The target is the phosphopantetheine-binding protein from Methylosinus.

Target sequence: MADDPQEKAKLVEEIIEVIAAEGMVDRTKVTPDATIESLDLKSVDIVMILTALEEKFNVYIPMDGSLQDAKTVEALIGAIAEYVMKEREKQ

Starting antibody Fv, with heavy (HC) and light (LC) chains each numbered sequentially: VH: QVQLQQSGPELVRPGASVKMSCKASGYTITSHDMHWVKQRPGQALEWIGMIDPKKGDTTLNQKFRGKATLNVDKSSNTAYMQLSSLTSEDSAVYYCARFNFRLDYWGQGTTLTVSS VL: DIQMTQSPASLSASVGETVTITCRASENIGFKLTWYQQKQGKSPQLLVYNILILKEGVPSRFSGSGSGTQFSLKINSLQPEDFGGYFCQHLSKHTSTFGGGTKLEVK

Every structure and every effect on binding described here came from computation, not experiment.

## Candidate 1

HC R102→K and LC K32→R traded one positive side chain for another. HC R102, in CDR-H3, formed a salt bridge with target E55, while LC K32, in CDR-L1, paired with target E54 and rested against Y60.

Relative to the starting design, the pair was predicted to favor complex formation, and it became the baseline. Both salt bridges survived, though LC L52 lost touch with target V47. LC R32 kept the Y60 contact and added hydrogen bonds to Y60 and the target's I61 backbone. Arginine's extra hydrogen-bond donors may explain the gain, but neither mutation was tested alone.

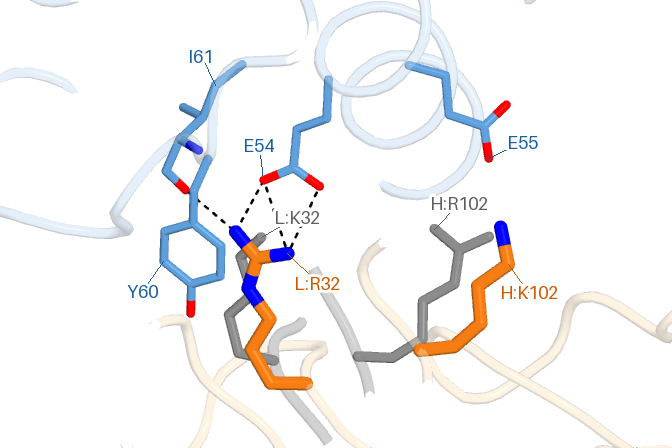
LC K32→R and HC R102→K near target E54, E55, Y60 and I61, with old side chains gray, new ones orange and target residues blue. Only one of the repeated predictions is pictured each time, with dashes for its possible hydrogen bonds; the text goes by what most predictions agree on, which may be fewer bonds.

## Candidate 2

LC L52→D and LC I53→L altered neighbors in CDR-L2. L52 touched target V44, and I53 lay against target M48 and T51.

The change seemed to hurt predicted binding badly, and no reliable complex emerged. Aspartate would be costly to bury against this greasy stretch of helix, although the leucine may share the blame.

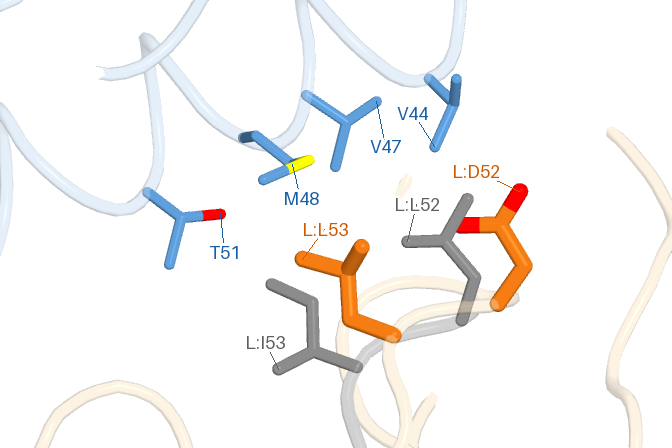
LC L52→D and I53→L beside target V44, V47, M48 and T51.

## Candidate 3

LC Y49→N replaced a framework residue that grazed target T51 and E55. LC S92→R replaced a CDR-L3 residue that grazed target Y60.

This variant was predicted to bind far more weakly than the baseline, and it could not be placed on the target with confidence. Such faint original contacts don't explain so large a loss.

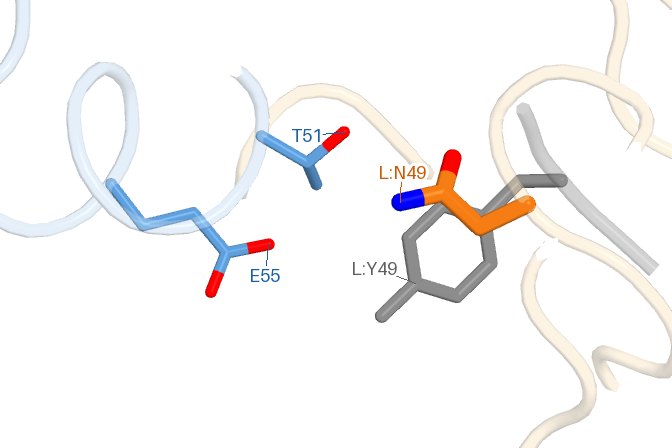
LC Y49→N beside target T51 and E55.

## Candidate 4

LC I53→F put an aromatic ring where isoleucine met target M48 and T51.

Relative to the baseline, it appeared to disfavor the modelled complex. The ring kept both contacts and reached target V47, but the salt bridge between HC K102 and target E55 disappeared. The bulkier residue may have shifted the fit, gaining local contact at a cost elsewhere.

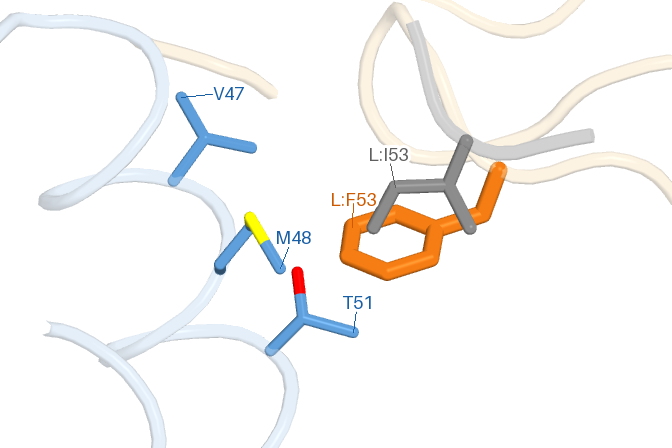
LC I53→F beside target V47, M48 and T51.

## Candidate 5

LC L91→R and LC S92→R added positive charge to CDR-L3, where both original residues only brushed target Y60.

The change seemed to do little to predicted binding, so the baseline stayed. R91 formed a salt bridge with target E54, and R92 still only brushed Y60. Since LC R32 already paired with E54, another partner may have been redundant. The tolerance of R92 here also cast suspicion on LC Y49→N in candidate 3.

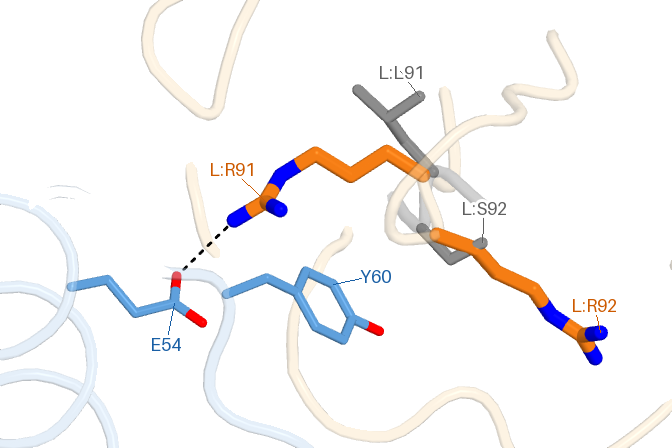
LC L91→R and S92→R beside target E54 and Y60.

## Candidate 6

HC F101→P replaced the CDR-H3 ring that spread across target E54, N58, V59 and Y60. LC I53→T replaced the isoleucine against target M48 and T51.

The variant was computed to be a much weaker binder than the baseline. P101 retained only Y60 and T53 only T51, although LC L52 regained target V47. Both smaller residues covered less surface, and proline may also have constrained the loop, so either could have contributed.

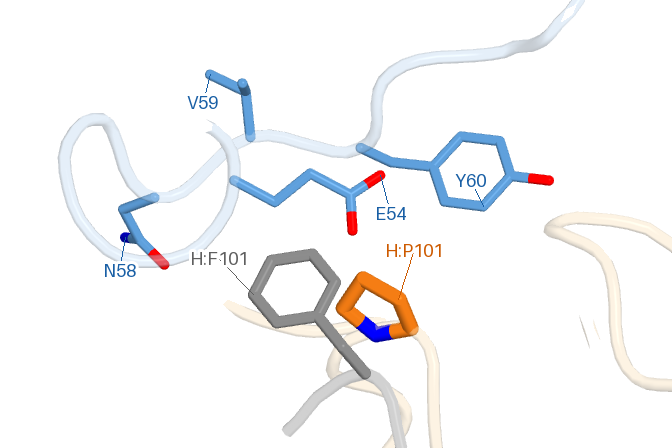
HC F101→P beside target E54, N58, V59 and Y60.

## Candidate 7

LC L52→Y enlarged the CDR-L2 residue that touched target V44.

The mutation was predicted to favor complex formation, and it joined the baseline. Tyrosine contacted both V44 and V47 on the target helix. Its broad ring probably covered these nonpolar side chains more fully than leucine had.

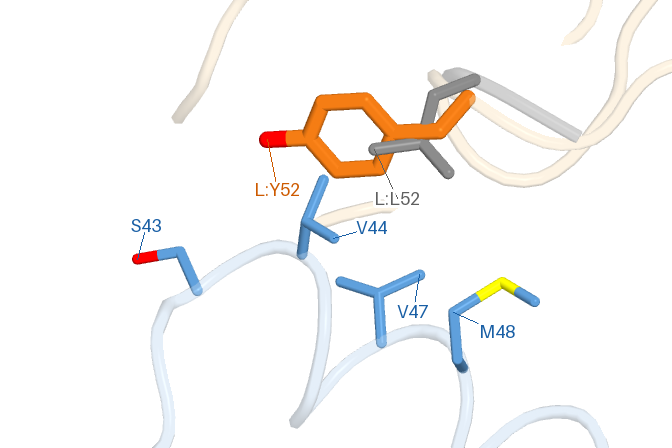
LC L52→Y beside target S43, V44, V47 and M48.

## Candidate 8

HC F101→L and LC R32→I put aliphatic residues at two well-connected positions. F101 now touched target E54, E55, N58, V59 and Y60. R32 held the salt bridge to target E54 and hydrogen bonds to Y60 and the I61 backbone.

The change seemed to hurt severely in the prediction, leaving no trustworthy binding arrangement. An isoleucine side chain can make none of arginine's polar bonds, which offers a likely reason, though this pair could not separate the two effects.

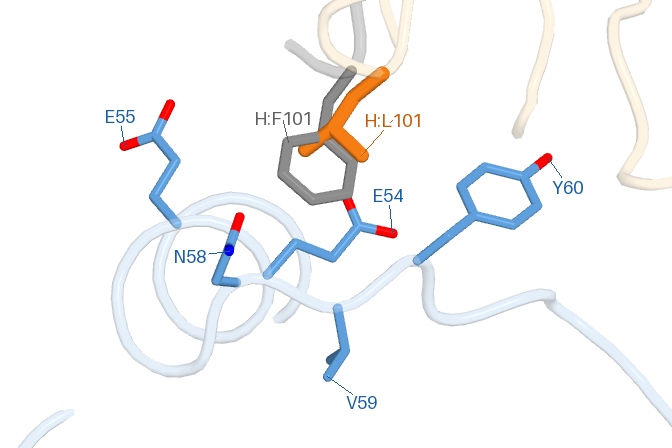
HC F101→L beside target E54, E55, N58, V59 and Y60.

## Candidate 9

LC R32→L replaced the same arginine, with its links to target E54, Y60 and I61. LC S92→G removed a side chain that skimmed target Y60.

This variant was predicted to be far weaker than the baseline, again without a dependable complex. Glycine may have loosened CDR-L3, but the feature shared with candidate 8 was a nonpolar residue at LC 32, suggesting that its polar bonds mattered.

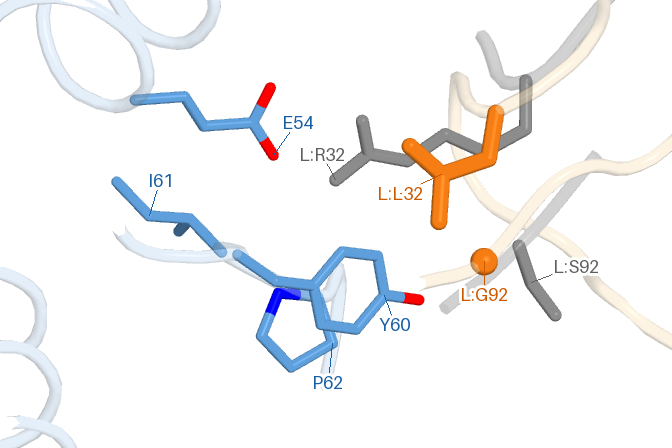
LC R32→L and S92→G beside target E54, Y60, I61 and P62.

## Candidate 10

LC K93→E reversed the charge of a CDR-L3 residue lying against target Y60.

It appeared to leave computed complex formation essentially unaffected and was not kept. Glutamate touched Y60 too, so the contact probably depended on the carbon stem of the side chain more than on its charged tip.

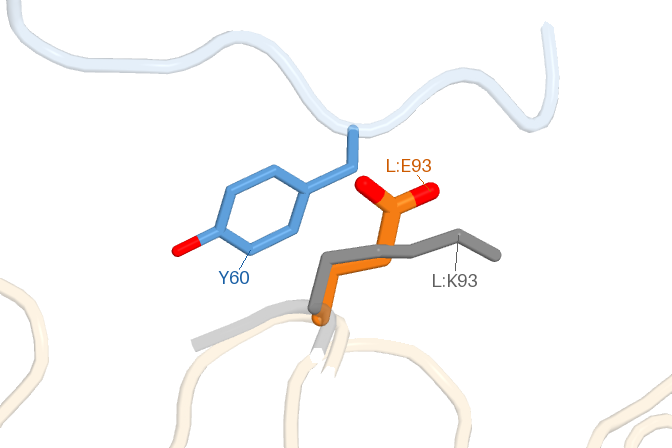
LC K93→E beside target Y60.

## Candidate 11

LC G30→F added a ring to CDR-L1, where glycine had made no lasting contact with the target.

The change seemed to help predicted binding and was carried into the baseline. F30 settled against target M63 and Q68. Methionine's flexible, nonpolar side chain suits an aromatic partner, and the ring likely extended the patch begun by neighboring LC F31, which also touched M63.

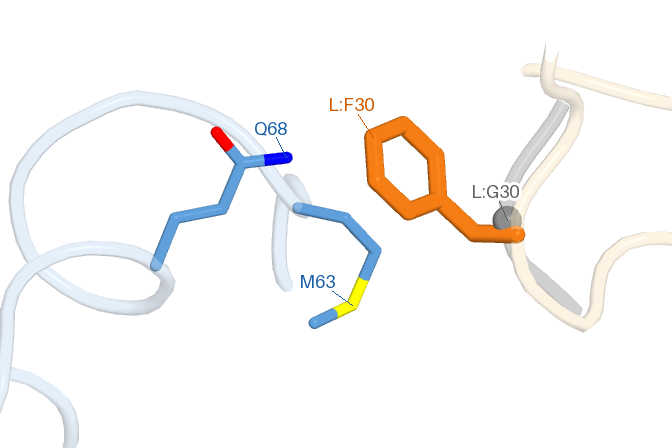
LC G30→F beside target M63 and Q68.

## Candidate 12

LC H94→D introduced a negative charge at a CDR-L3 position with no stable target contact.

The variant was about the same as the baseline in predicted binding and was set aside. Aspartate found no partner either, presumably because this position lay outside the interface.

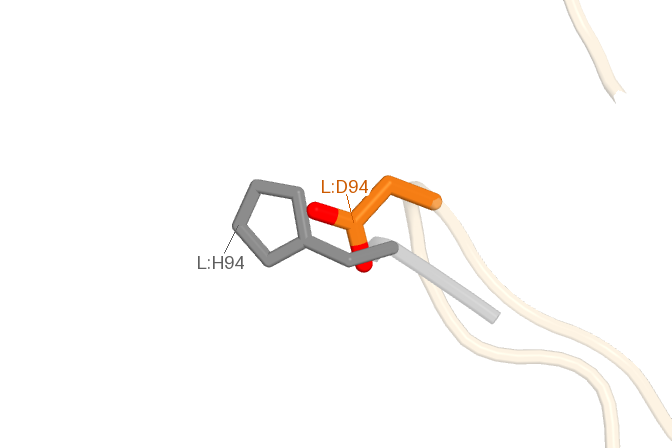
LC H94→D, with no target residue close enough to draw.

## Candidate 13

HC N100→R in CDR-H3 and LC L33→I in CDR-L1 changed residues that did not consistently touch the target.

Together they left the modelled strength of the complex roughly unchanged, and neither was kept. R100 gained a hydrogen bond to target N58, while I33 stayed out of contact. The new bond may simply have replaced bonds to water, for little net gain.

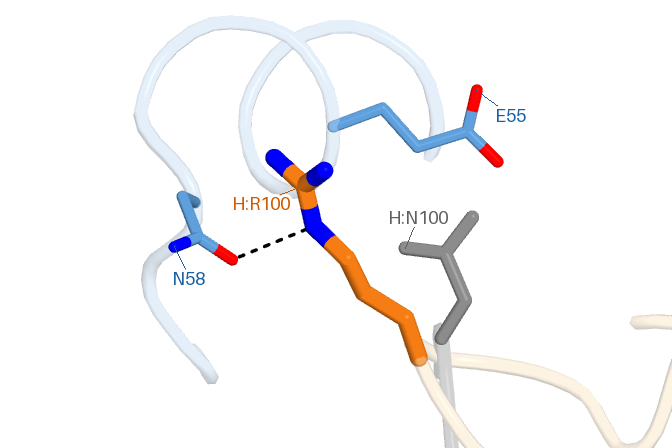
HC N100→R beside target E55 and N58.

## Candidate 14

HC S31→L replaced a CDR-H1 serine that grazed target N58. LC F31→V shrank the ring that met target V47, L50 and M63.

The change seemed to hurt predicted binding greatly. HC L31 made no persistent contact, LC V31 reached only V47, and HC F101 lost target E55. Valine was probably too short to span the hydrophobic patch, though its effect was not isolated.

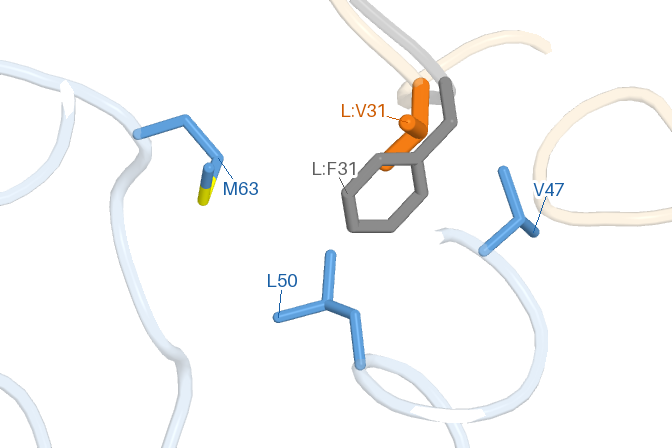
LC F31→V beside target V47, L50 and M63.

## Candidate 15

LC K93→E returned, now on the baseline containing LC F30, with the lysine still against target Y60.

Predicted binding was again little different from the baseline, and lysine stayed. Glutamate preserved the Y60 contact, supporting the idea that charge mattered little here.

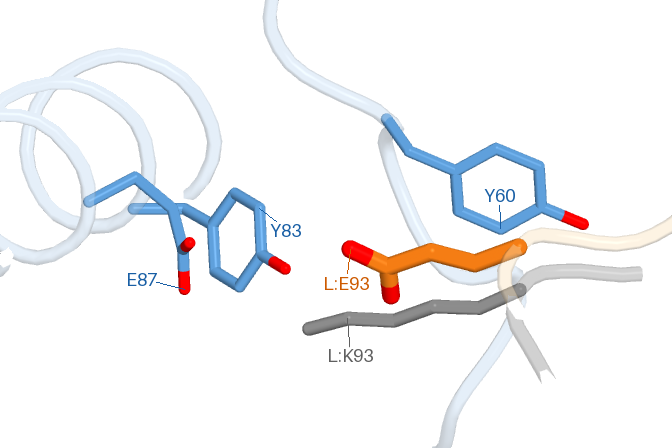
LC K93→E beside target Y60, Y83 and E87.

## Candidate 16

LC Y52→R swapped the ring covering target V44 and V47 for a long, positive side chain.

The mutation was predicted to strongly disfavor complex formation, and no convincing bound structure was found. Valines offer a charge nothing to pair with. Together with the aspartate in candidate 2, this suggested that the site preferred a largely nonpolar surface to either charge.

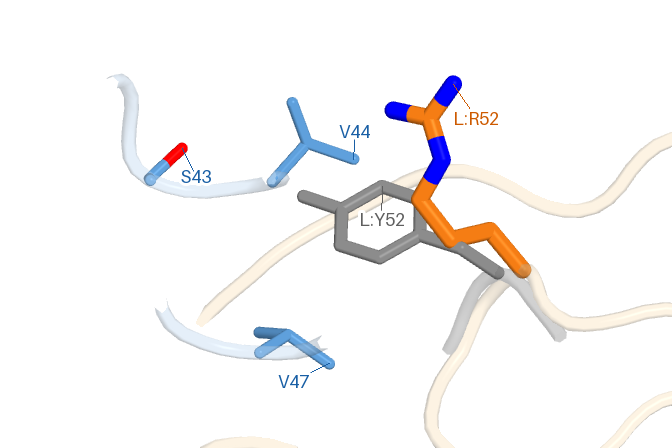
LC Y52→R beside target S43, V44 and V47.

## Candidate 17

HC F101→L replaced the ring spanning target E54, E55 and N58 through Y60. This time it came with LC Y49→R, at the framework position that brushed target T51 and E55.

The change seemed to do almost nothing to computed binding, and the baseline stood. L101 kept E54, E55 and Y60 but lost N58 and V59. R49 formed a salt bridge with E55, while HC K102 lost its own. Gains and losses may have balanced, and the tolerance of leucine pointed further toward LC R32→I as the problem in candidate 8.

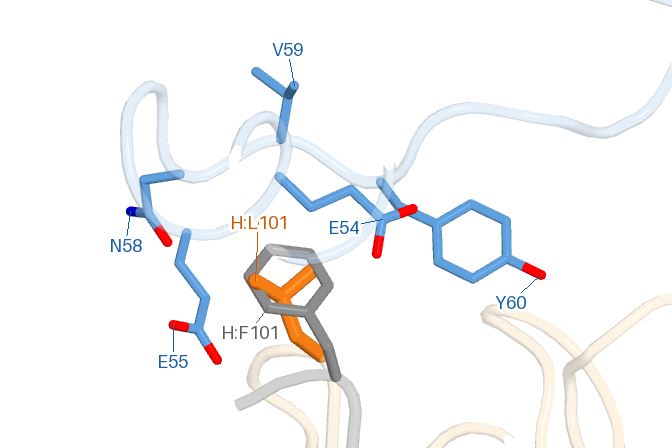
HC F101→L beside target E54, E55, N58, V59 and Y60.

## Candidate 18

HC K102→S removed the lysine paired with target E55. LC Y52→H put a smaller, more polar ring where tyrosine covered target V44 and V47.

The variant was predicted to bind much more weakly than the baseline and had no credible docked position. Serine cannot form the salt bridge, and histidine is a poorer match for valines, so either or both could have been responsible.

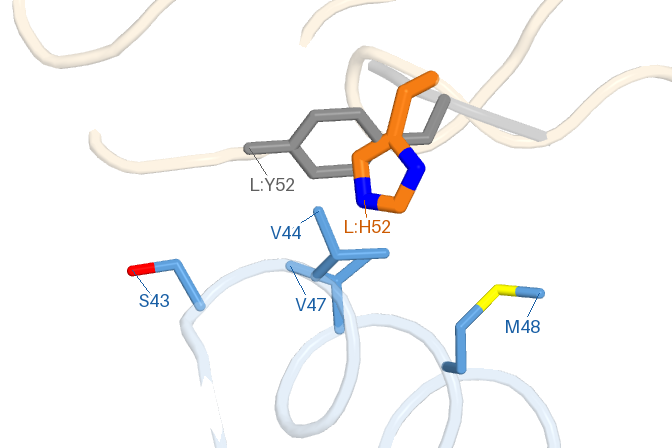
LC Y52→H beside target S43, V44, V47 and M48, with the variant laid onto the earlier design's pose.

## What the target wants

The best design was candidate 11, carrying HC R102→K, LC K32→R, LC L52→Y and LC G30→F. It was predicted to bind far better than the starting design, with moderate confidence in the modelled interface.

Final sequence: VH: QVQLQQSGPELVRPGASVKMSCKASGYTITSHDMHWVKQRPGQALEWIGMIDPKKGDTTLNQKFRGKATLNVDKSSNTAYMQLSSLTSEDSAVYYCARFNFKLDYWGQGTTLTVSS VL: DIQMTQSPASLSASVGETVTITCRASENIFFRLTWYQQKQGKSPQLLVYNIYILKEGVPSRFSGSGSGTQFSLKINSLQPEDFGGYFCQHLSKHTSTFGGGTKLEVK

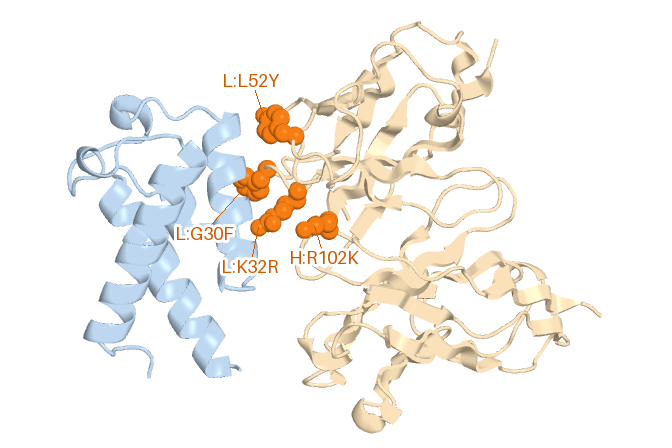
The whole final complex, with the target pale blue, the binder pale orange and side chains that differ from the start as orange spheres.

The predictions favored aromatic cover for the target's hydrophobic surface: tyrosine at LC 52 over V44 and V47, phenylalanine at LC 31 over V47, L50 and M63, and phenylalanine at LC 30 against M63 and Q68. Target M48 and T51 were best served by isoleucine at LC 53, with LC N50 hydrogen-bonding to T51.

At the acidic end of that helix, they favored a positive partner for each glutamate. LC R32 paired with target E54 while also bonding to Y60 and the I61 backbone, and HC K102 paired with E55. HC F101 bridged these glutamates and the target's N58–Y60 loop, though leucine was tolerated alongside LC R49.

The predictions argued against charge at LC 52 and extra bulk at LC 53. From paired mutations, they also cautioned against a nonpolar LC 32, a small LC 31, proline at HC 101, asparagine at LC 49 and leaving target E55 unpaired. Extra polar bonds from LC 91 or HC 100, and charge changes at LC 93 or 94, brought no clear predicted benefit.